# Redesigning a nanobody against the Bacillota terminase small subunit, one mutant at a time

Our target is the terminase small subunit from Bacillota; the sequence shown may be one domain of it.

Target sequence: MDRITKQTPEGYTAEGVDEAVLLAALGKYEDLYESVEAELELVRLNLQELSKAGKARSATYTMLTGSRFMLEEMQKRLNEPAADVAGRLNALKRQLEPEDDGFRDVE

Starting nanobody, numbered sequentially along the chain: QVQLQESGGGLVQAGGSLRLSCAASGRTFSVVYNGWFRQAPGKEREFVAAIMGTTGVTNYADSVKGRFTISRDNAKNTVYLQMNSLKPEDTAVYYCAALVPKRGGALSEYWGQGTQVTVSS

Every structure and every binding outcome here is computed; none has been measured.

## 1. E109->P

We begin in CDR3, where the binder's E109 becomes proline. Predicted affinity for the E109->P variant stays about the same. In the starting design, the E109 side chain hydrogen-bonds to T60 on the target, both to its side chain and to its backbone, and also rests against it. P109 keeps only a marginal contact with T60. Proline's side chain can't hydrogen-bond, yet the loss costs little in the prediction, so this polar link may matter less than it looks. The mutation is not carried forward, and the starting design stays the running best.

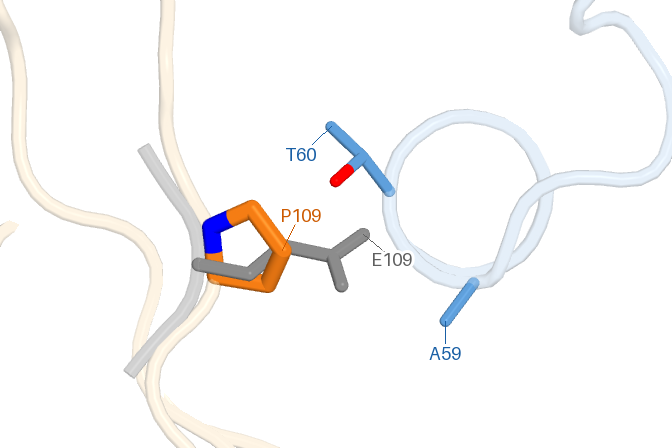
Close-up of E109->P, with the old side chain in gray, the new one in orange and target residues A59 and T60 in blue. These views use one predicted model apiece and draw its polar contacts as dashes; the text follows the consensus of the predictions, so the two can differ.

## 2. T54->L

Now to CDR2, where the binder's T54 becomes leucine. Set against the running best, the T54->L mutant is predicted to be better. T54 touches S35 on the target and hydrogen-bonds to E39 through both its side chain and its backbone. L54 gives up the side-chain bond, keeps the backbone one, and lies against both S35 and E39. Elsewhere, L107 gains a contact with L42 while V57 loses one with M74. These contacts trade a polar link for a nonpolar one, and they don't clearly explain the gain. L54 is carried forward, and this mutant is the new running best.

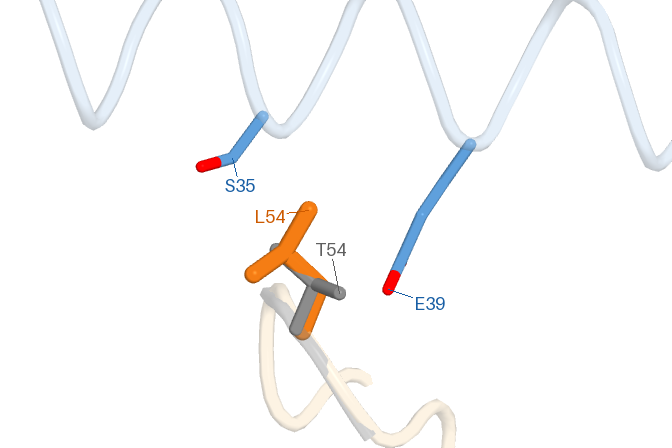
Close-up of T54->L, with target residues S35 and E39 drawn.

## 3. Y33->F, N59->D and P101->Y

Three mutations arrive together: Y33->F in CDR1, N59->D in CDR2 and P101->Y in CDR3. Under this trio, binding to the target is predicted to be far worse. In the running best, Y33 sits against E39, L42 and L64; N59 touches G66 and hydrogen-bonds to S67; P101 only grazes L42. For the mutant, the model doesn't settle on a binding pose it trusts, so there are no new contacts to read. N59->D does add a negative charge, but nothing here tells us which of the three mutations does the damage. None is kept.

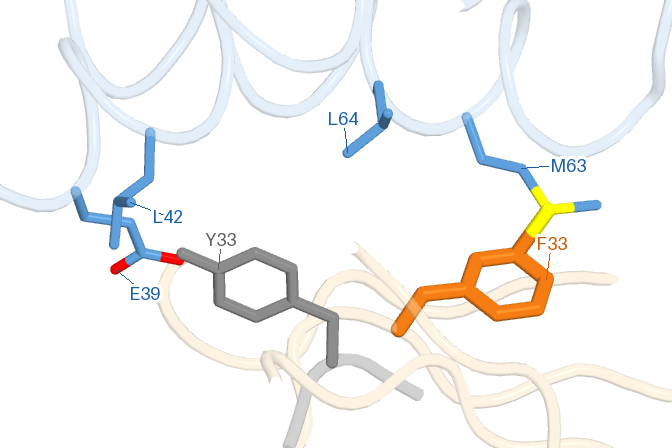
Close-up of Y33->F, with target residues E39, L42, M63 and L64 drawn.

## 4. Y33->D

Back to position 33 in CDR1, this time alone, with tyrosine becoming aspartate. Predicted affinity for the Y33->D variant goes down, and by a large margin. Y33's contacts with E39, L42 and L64 give way to a hydrogen bond to S67, and M52 picks up M70 and L71. But D33 now sits near the target's E39, and both carry negative charge. Repulsion between them is the likely reason, and the new contacts don't make up for it in the prediction. Y33 stays in the running best.

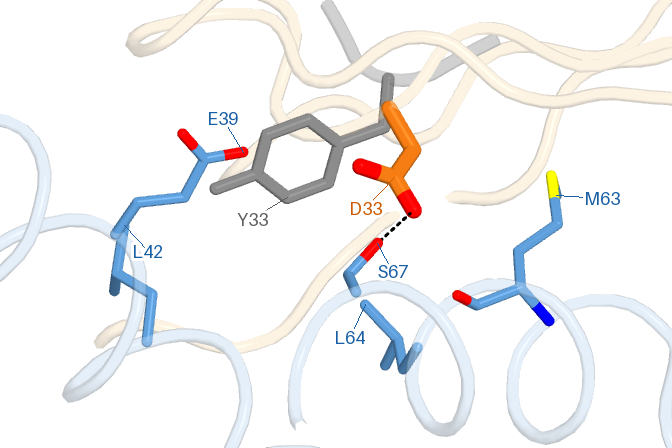
Close-up of Y33->D, with target residues E39, L42, M63, L64 and S67 drawn.

## 5. N34->T, L99->K and A106->G

Another trio: N34->T in CDR1, with L99->K and A106->G in CDR3. Set against the running best, this mutant is predicted to be far worse. Before the change, L99 rests on T60 and M63, while N34 and A106 make only slight contacts, with M63 and N46. Afterwards the whole binder adopts a different pose, K99 just brushes L42, and the other two have no lasting partner. A charged lysine seems a poor replacement for a leucine that sits against methionine, though the three mutations can't be separated. The running best is unchanged.

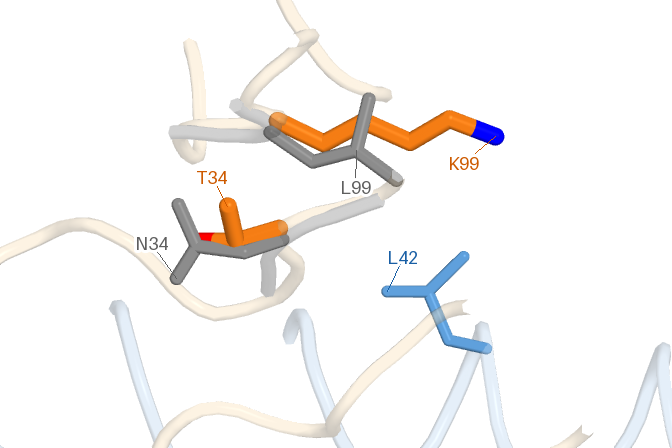
Close-up of L99->K and N34->T, with the old binder laid onto the new pose and target residue L42 drawn.

## 6. T55->A, N59->D and E109->D

Here we change T55->A and N59->D in CDR2, plus E109->D in CDR3. Under these mutations, binding to the target is predicted to be far worse. T55 is a busy residue in the running best: it touches S35, V36, E39 and L71, and it bonds to E39 through side chain and backbone. N59 holds G66 and S67, and E109 holds T60. The model again offers no pose it is sure of. Alanine can't replace threonine's side-chain hydrogen bond, which may contribute, but the blame can't be divided. None of the three is carried forward.

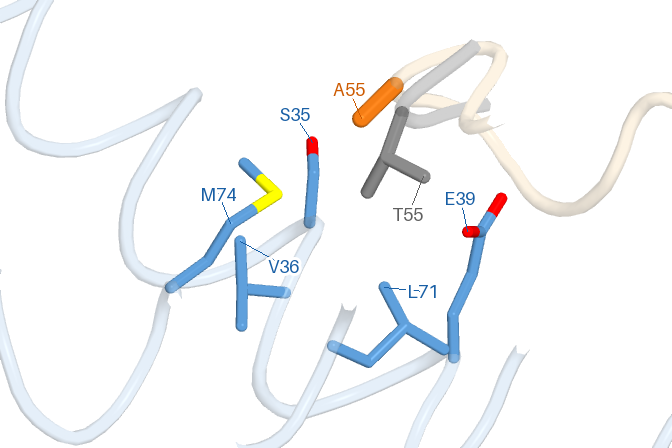
Close-up of T55->A, with the variant laid onto the earlier design's pose and target residues S35, V36, E39, L71 and M74 drawn.

## 7. Y33->L

Position 33 once more, and tyrosine now becomes leucine. Predicted affinity for the Y33->L variant goes up. The old contacts with E39, L42 and L64 disappear, and L33 settles against M63 instead. Around it, M52 gains V43 and L71, and V57 gains M74. An uncharged, nonpolar side chain suits a methionine neighbor, which is a plausible reason for the gain. L33 joins L54 in the new running best.

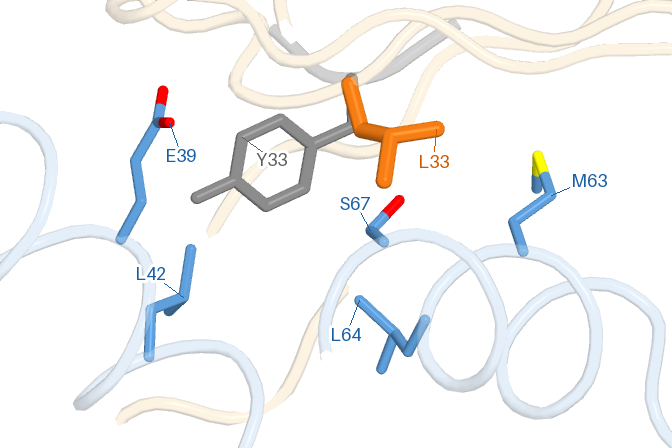
Close-up of Y33->L, with target residues E39, L42, M63, L64 and S67 drawn.

## 8. M52->F

In CDR2, the binder's M52 becomes phenylalanine. Set against the running best, the M52->F mutant is predicted to be about equivalent. M52 already covers E39, V43, S67 and L71. F52 keeps all four and adds L64. Both side chains are large and nonpolar, so the swap probably changes little of what the target meets here. M52 stays.

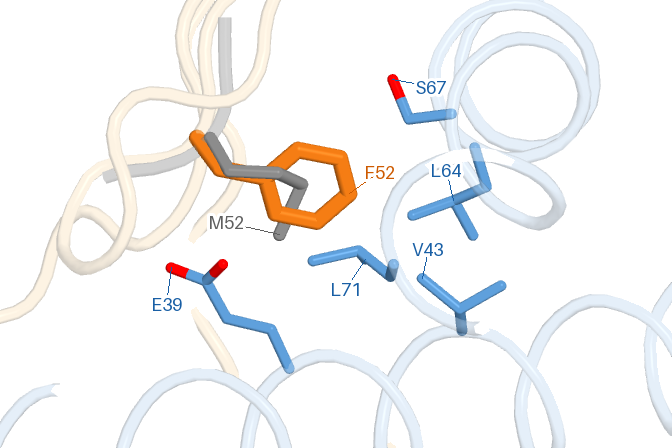
Close-up of M52->F, with target residues E39, V43, L64, S67 and L71 drawn.

## 9. T55->P

This one tests T55 in CDR2 by itself, with proline in its place. Under T55->P, binding to the target is predicted to be worse. All of T55's contacts go: S35, V36, L71, and both hydrogen bonds to E39. The loss spreads, too. L54 lets go of S35 and its backbone bond to E39, and N59 loses its bond to S67. Proline's side chain has no hydrogen-bonding group to offer E39, which likely accounts for part of the drop. T55 is retained.

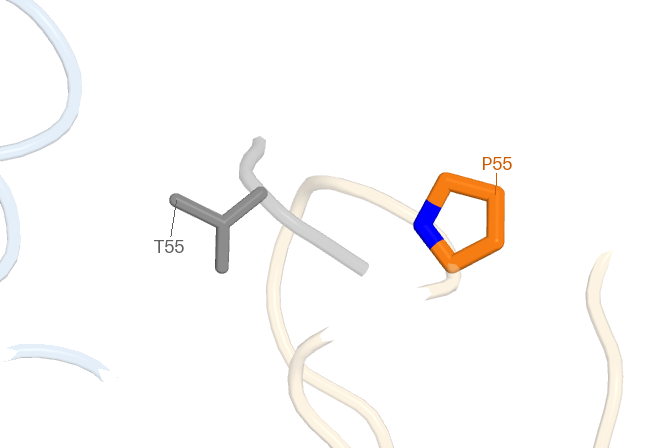
Close-up of T55->P, with the old binder laid onto the new pose and no target residue close enough to be drawn.

## 10. L33->I, G35->F and L99->H

Two CDR1 mutations, L33->I and G35->F, come with L99->H in CDR3. Predicted affinity for this triple variant goes down sharply. The binder shifts on the target. I33 moves from M63 to L42, V43, N46 and L64; F35, where glycine only skimmed M63, now meets L64; and H99 trades T60 and M63 for N46. Framework residue F37 loses A59 and M63. Phenylalanine is far bulkier than glycine and may help push the binder out of place, but no single mutation can be held responsible. The running best stands.

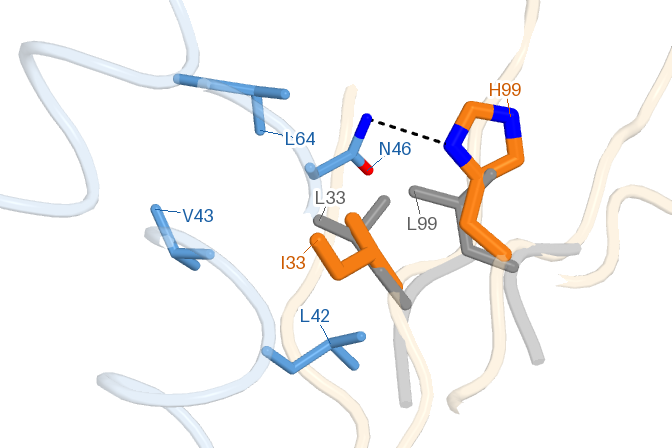
Close-up of L33->I and L99->H, with the old binder laid onto the new pose and target residues L42, V43, N46 and L64 drawn.

## 11. L107->F

In CDR3, L107 becomes phenylalanine. Set against the running best, the L107->F mutant is predicted to be far worse. That is a puzzle, because the contacts look fuller. L107 touches N46, T60 and L64; F107 keeps all three and adds L42, and neighboring A106 gains a backbone hydrogen bond to N46. The contacts don't explain the result. The larger ring may fit poorly, but that is only a guess. L107 stays.

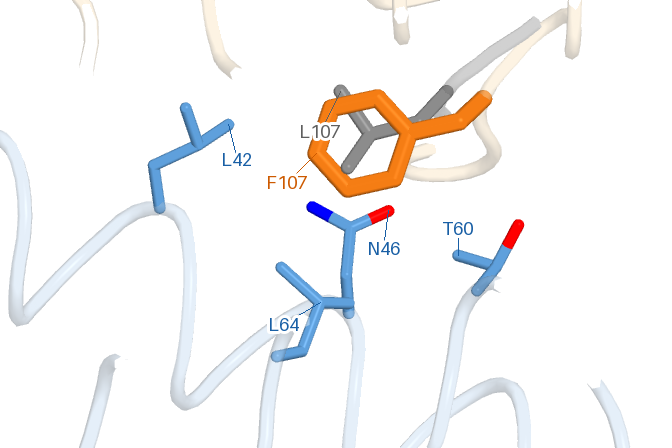
Close-up of L107->F, with target residues L42, N46, T60 and L64 drawn.

## 12. L54->S

We return to position 54 in CDR2, where the running best's leucine becomes serine. Under L54->S, binding to the target is predicted to be about unaffected. S54 keeps the backbone hydrogen bond to E39 and the contact with that residue, and it exchanges leucine's contact with S35 for a hydrogen bond. V57 loses M74. A small polar side chain can evidently serve next to S35 and E39, at least in the model. L54 remains in the running best.

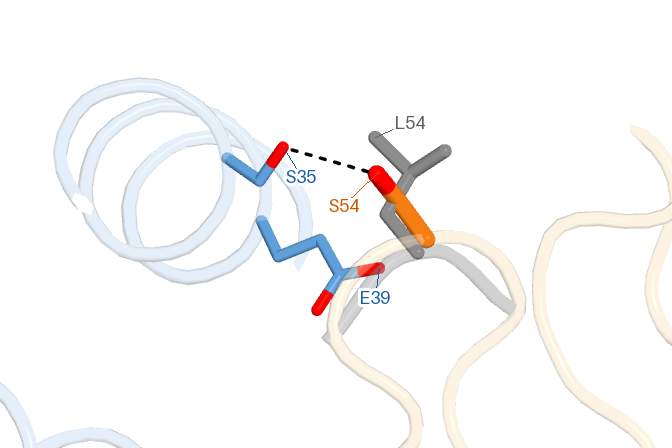
Close-up of L54->S, with target residues S35 and E39 drawn.

## 13. M52->F, P101->V and E109->P

Two familiar mutations, M52->F in CDR2 and E109->P in CDR3, now join P101->V in CDR3. Predicted affinity for the combined variant goes down by a large margin. F52 holds the same four target residues as M52, P109 nearly loses T60, and V101 merely grazes L42. Elsewhere, N59 drops its bond to S67 and L107 drops T60. M52->F alone is predicted neutral, as is E109->P in the starting design. That casts suspicion on P101->V or on the combination, without settling which. Nothing is carried forward.

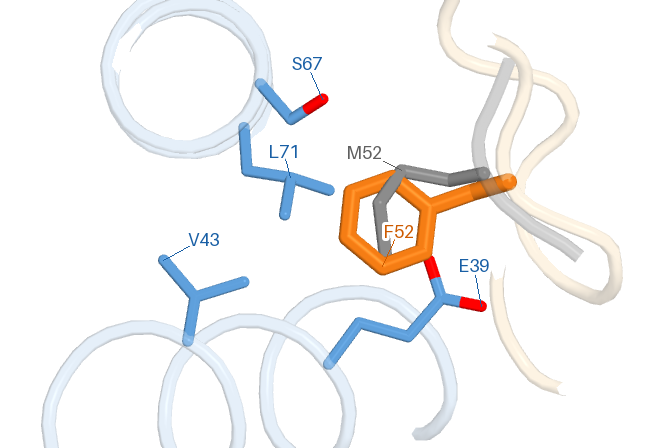
Close-up of M52->F in the combined variant, with target residues E39, V43, S67 and L71 drawn.

## 14. V57->I

Still in CDR2, V57 becomes isoleucine. Set against the running best, the V57->I mutant is predicted to be about equivalent. Both side chains sit against M70, L71 and M74. Isoleucine is only slightly larger and just as nonpolar, so a neutral result is unsurprising. V57 stays.

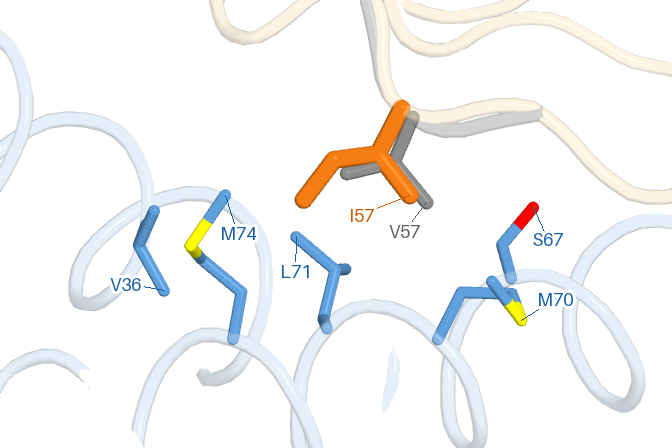
Close-up of V57->I, with target residues V36, S67, M70, L71 and M74 drawn.

## 15. L33->I, G105->H and E109->N

This trio pairs L33->I in CDR1 with G105->H and E109->N in CDR3. Under these mutations, binding to the target is predicted to be better. I33 keeps leucine's contact with M63. H105 keeps the backbone hydrogen bond to N46 and adds a contact with L45. N109 retains a side-chain bond to T60 but not the one to its backbone. F37 gains T60, while M52, T55 and V57 each lose a contact. The new touch on L45 may help, but the credit can't be divided. All three mutations go into the new running best.

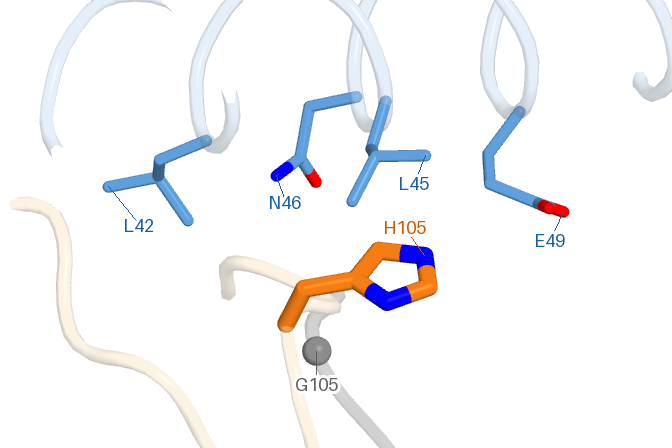
Close-up of G105->H, with target residues L42, L45, N46 and E49 drawn.

## 16. L54->G

Position 54 again, with leucine becoming glycine. Predicted affinity for the L54->G variant goes down. The backbone hydrogen bond to E39 survives, but the contacts with S35 and E39 vanish. G53 also loses its backbone bond to E39, and L107 loses L42. Glycine has no side chain to lay against the target, which is the likely reason. L54 is kept.

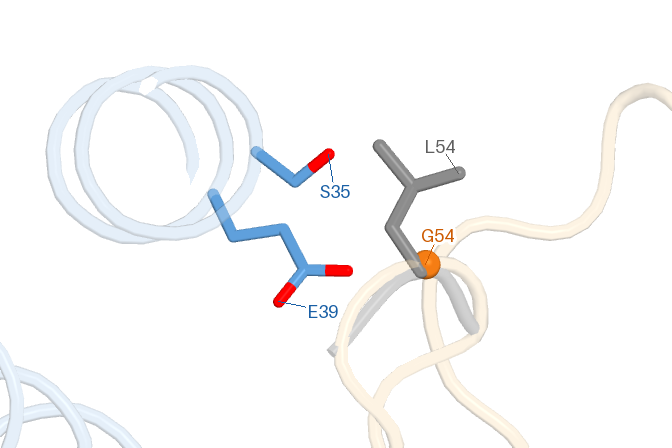
Close-up of L54->G, with target residues S35 and E39 drawn.

## 17. L107->W

L107 in CDR3 now becomes tryptophan. Set against the running best, the L107->W mutant is predicted to be far worse. W107 still touches L42 and N46, but the backbone hydrogen bond to N46 is gone. So are H105's backbone bond to N46, N109's bond to T60 and N59's bond to S67. Tryptophan is much larger than leucine, and its bulk may be what disturbs these neighbors. L107 stays.

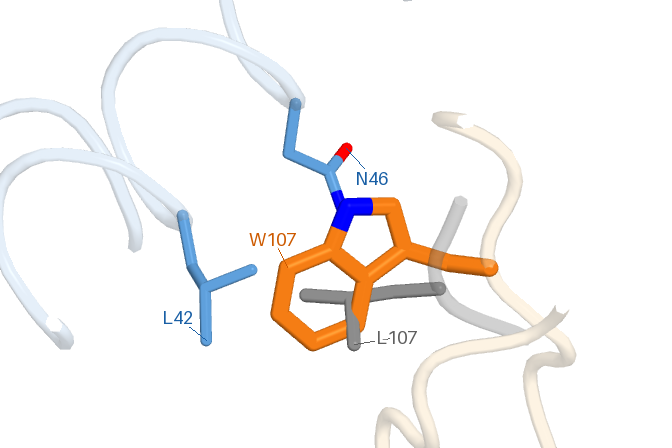
Close-up of L107->W, with target residues L42 and N46 drawn.

## 18. H105->S

In CDR3, H105 becomes serine. Under H105->S, binding to the target is predicted to be about unaffected. S105 loses the contact with L45 but keeps the backbone hydrogen bond to N46. The histidine side chain therefore seems to add little by itself. H105 remains in the running best.

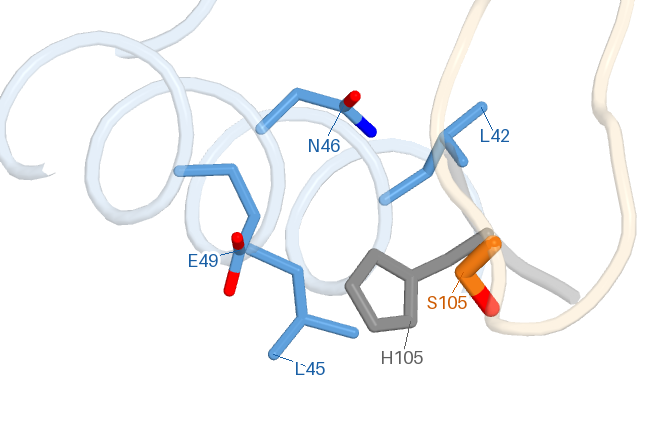
Close-up of H105->S, with target residues L42, L45, N46 and E49 drawn.

## The overall best

The overall best is the mutant from trial 15, predicted to bind far better than the start. It carries Y33->I, T54->L, G105->H and E109->N.

Final nanobody: QVQLQESGGGLVQAGGSLRLSCAASGRTFSVVINGWFRQAPGKEREFVAAIMGLTGVTNYADSVKGRFTISRDNAKNTVYLQMNSLKPEDTAVYYCAALVPKRGHALSNYWGQGTQVTVSS

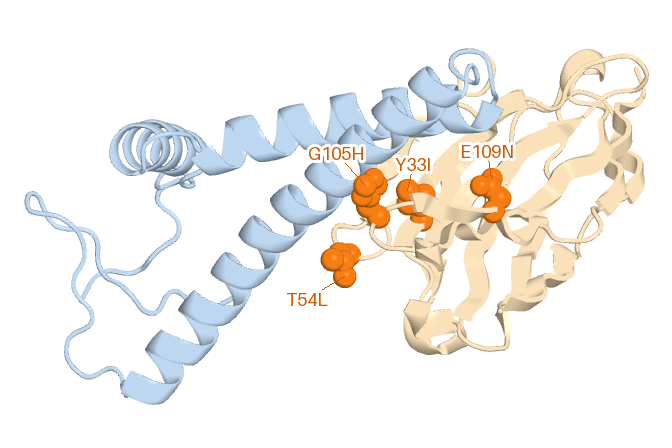
The whole final complex, with the target in pale blue, the binder in pale orange and the side chains that differ from the start as orange spheres.

## What this target wants from a binder

The predictions favor a mostly nonpolar binder surface against the target's helices, with a few well-placed hydrogen bonds.

At position 33, they favor an aliphatic side chain beside M63. Leucine improves on tyrosine, and isoleucine appears in the best design, though also in a failed trio. Aspartate, close to E39, is the one to avoid.

In CDR2, position 52 wants a large nonpolar side chain, methionine or phenylalanine, and position 57 accepts valine or isoleucine against M70 and L71. Position 54 needs some side chain near S35 and E39: leucine and serine score alike, and glycine falls short. T55 is worth protecting for its bonds to E39, since proline there is predicted to be worse.

In CDR3, L107 should stay leucine; both larger aromatics are predicted to be far worse. Position 105 tolerates histidine or serine while its backbone bonds to N46. Position 109 looks forgiving, although most of its evidence comes from combinations.

Other cautions are weaker, because the mutations never appear alone. N59->D, replacements of L99 by lysine or histidine, and changes at P101 occur only in trios predicted to be far worse. Until each is tested singly, the predictions favor leaving N59, L99 and P101 as they are.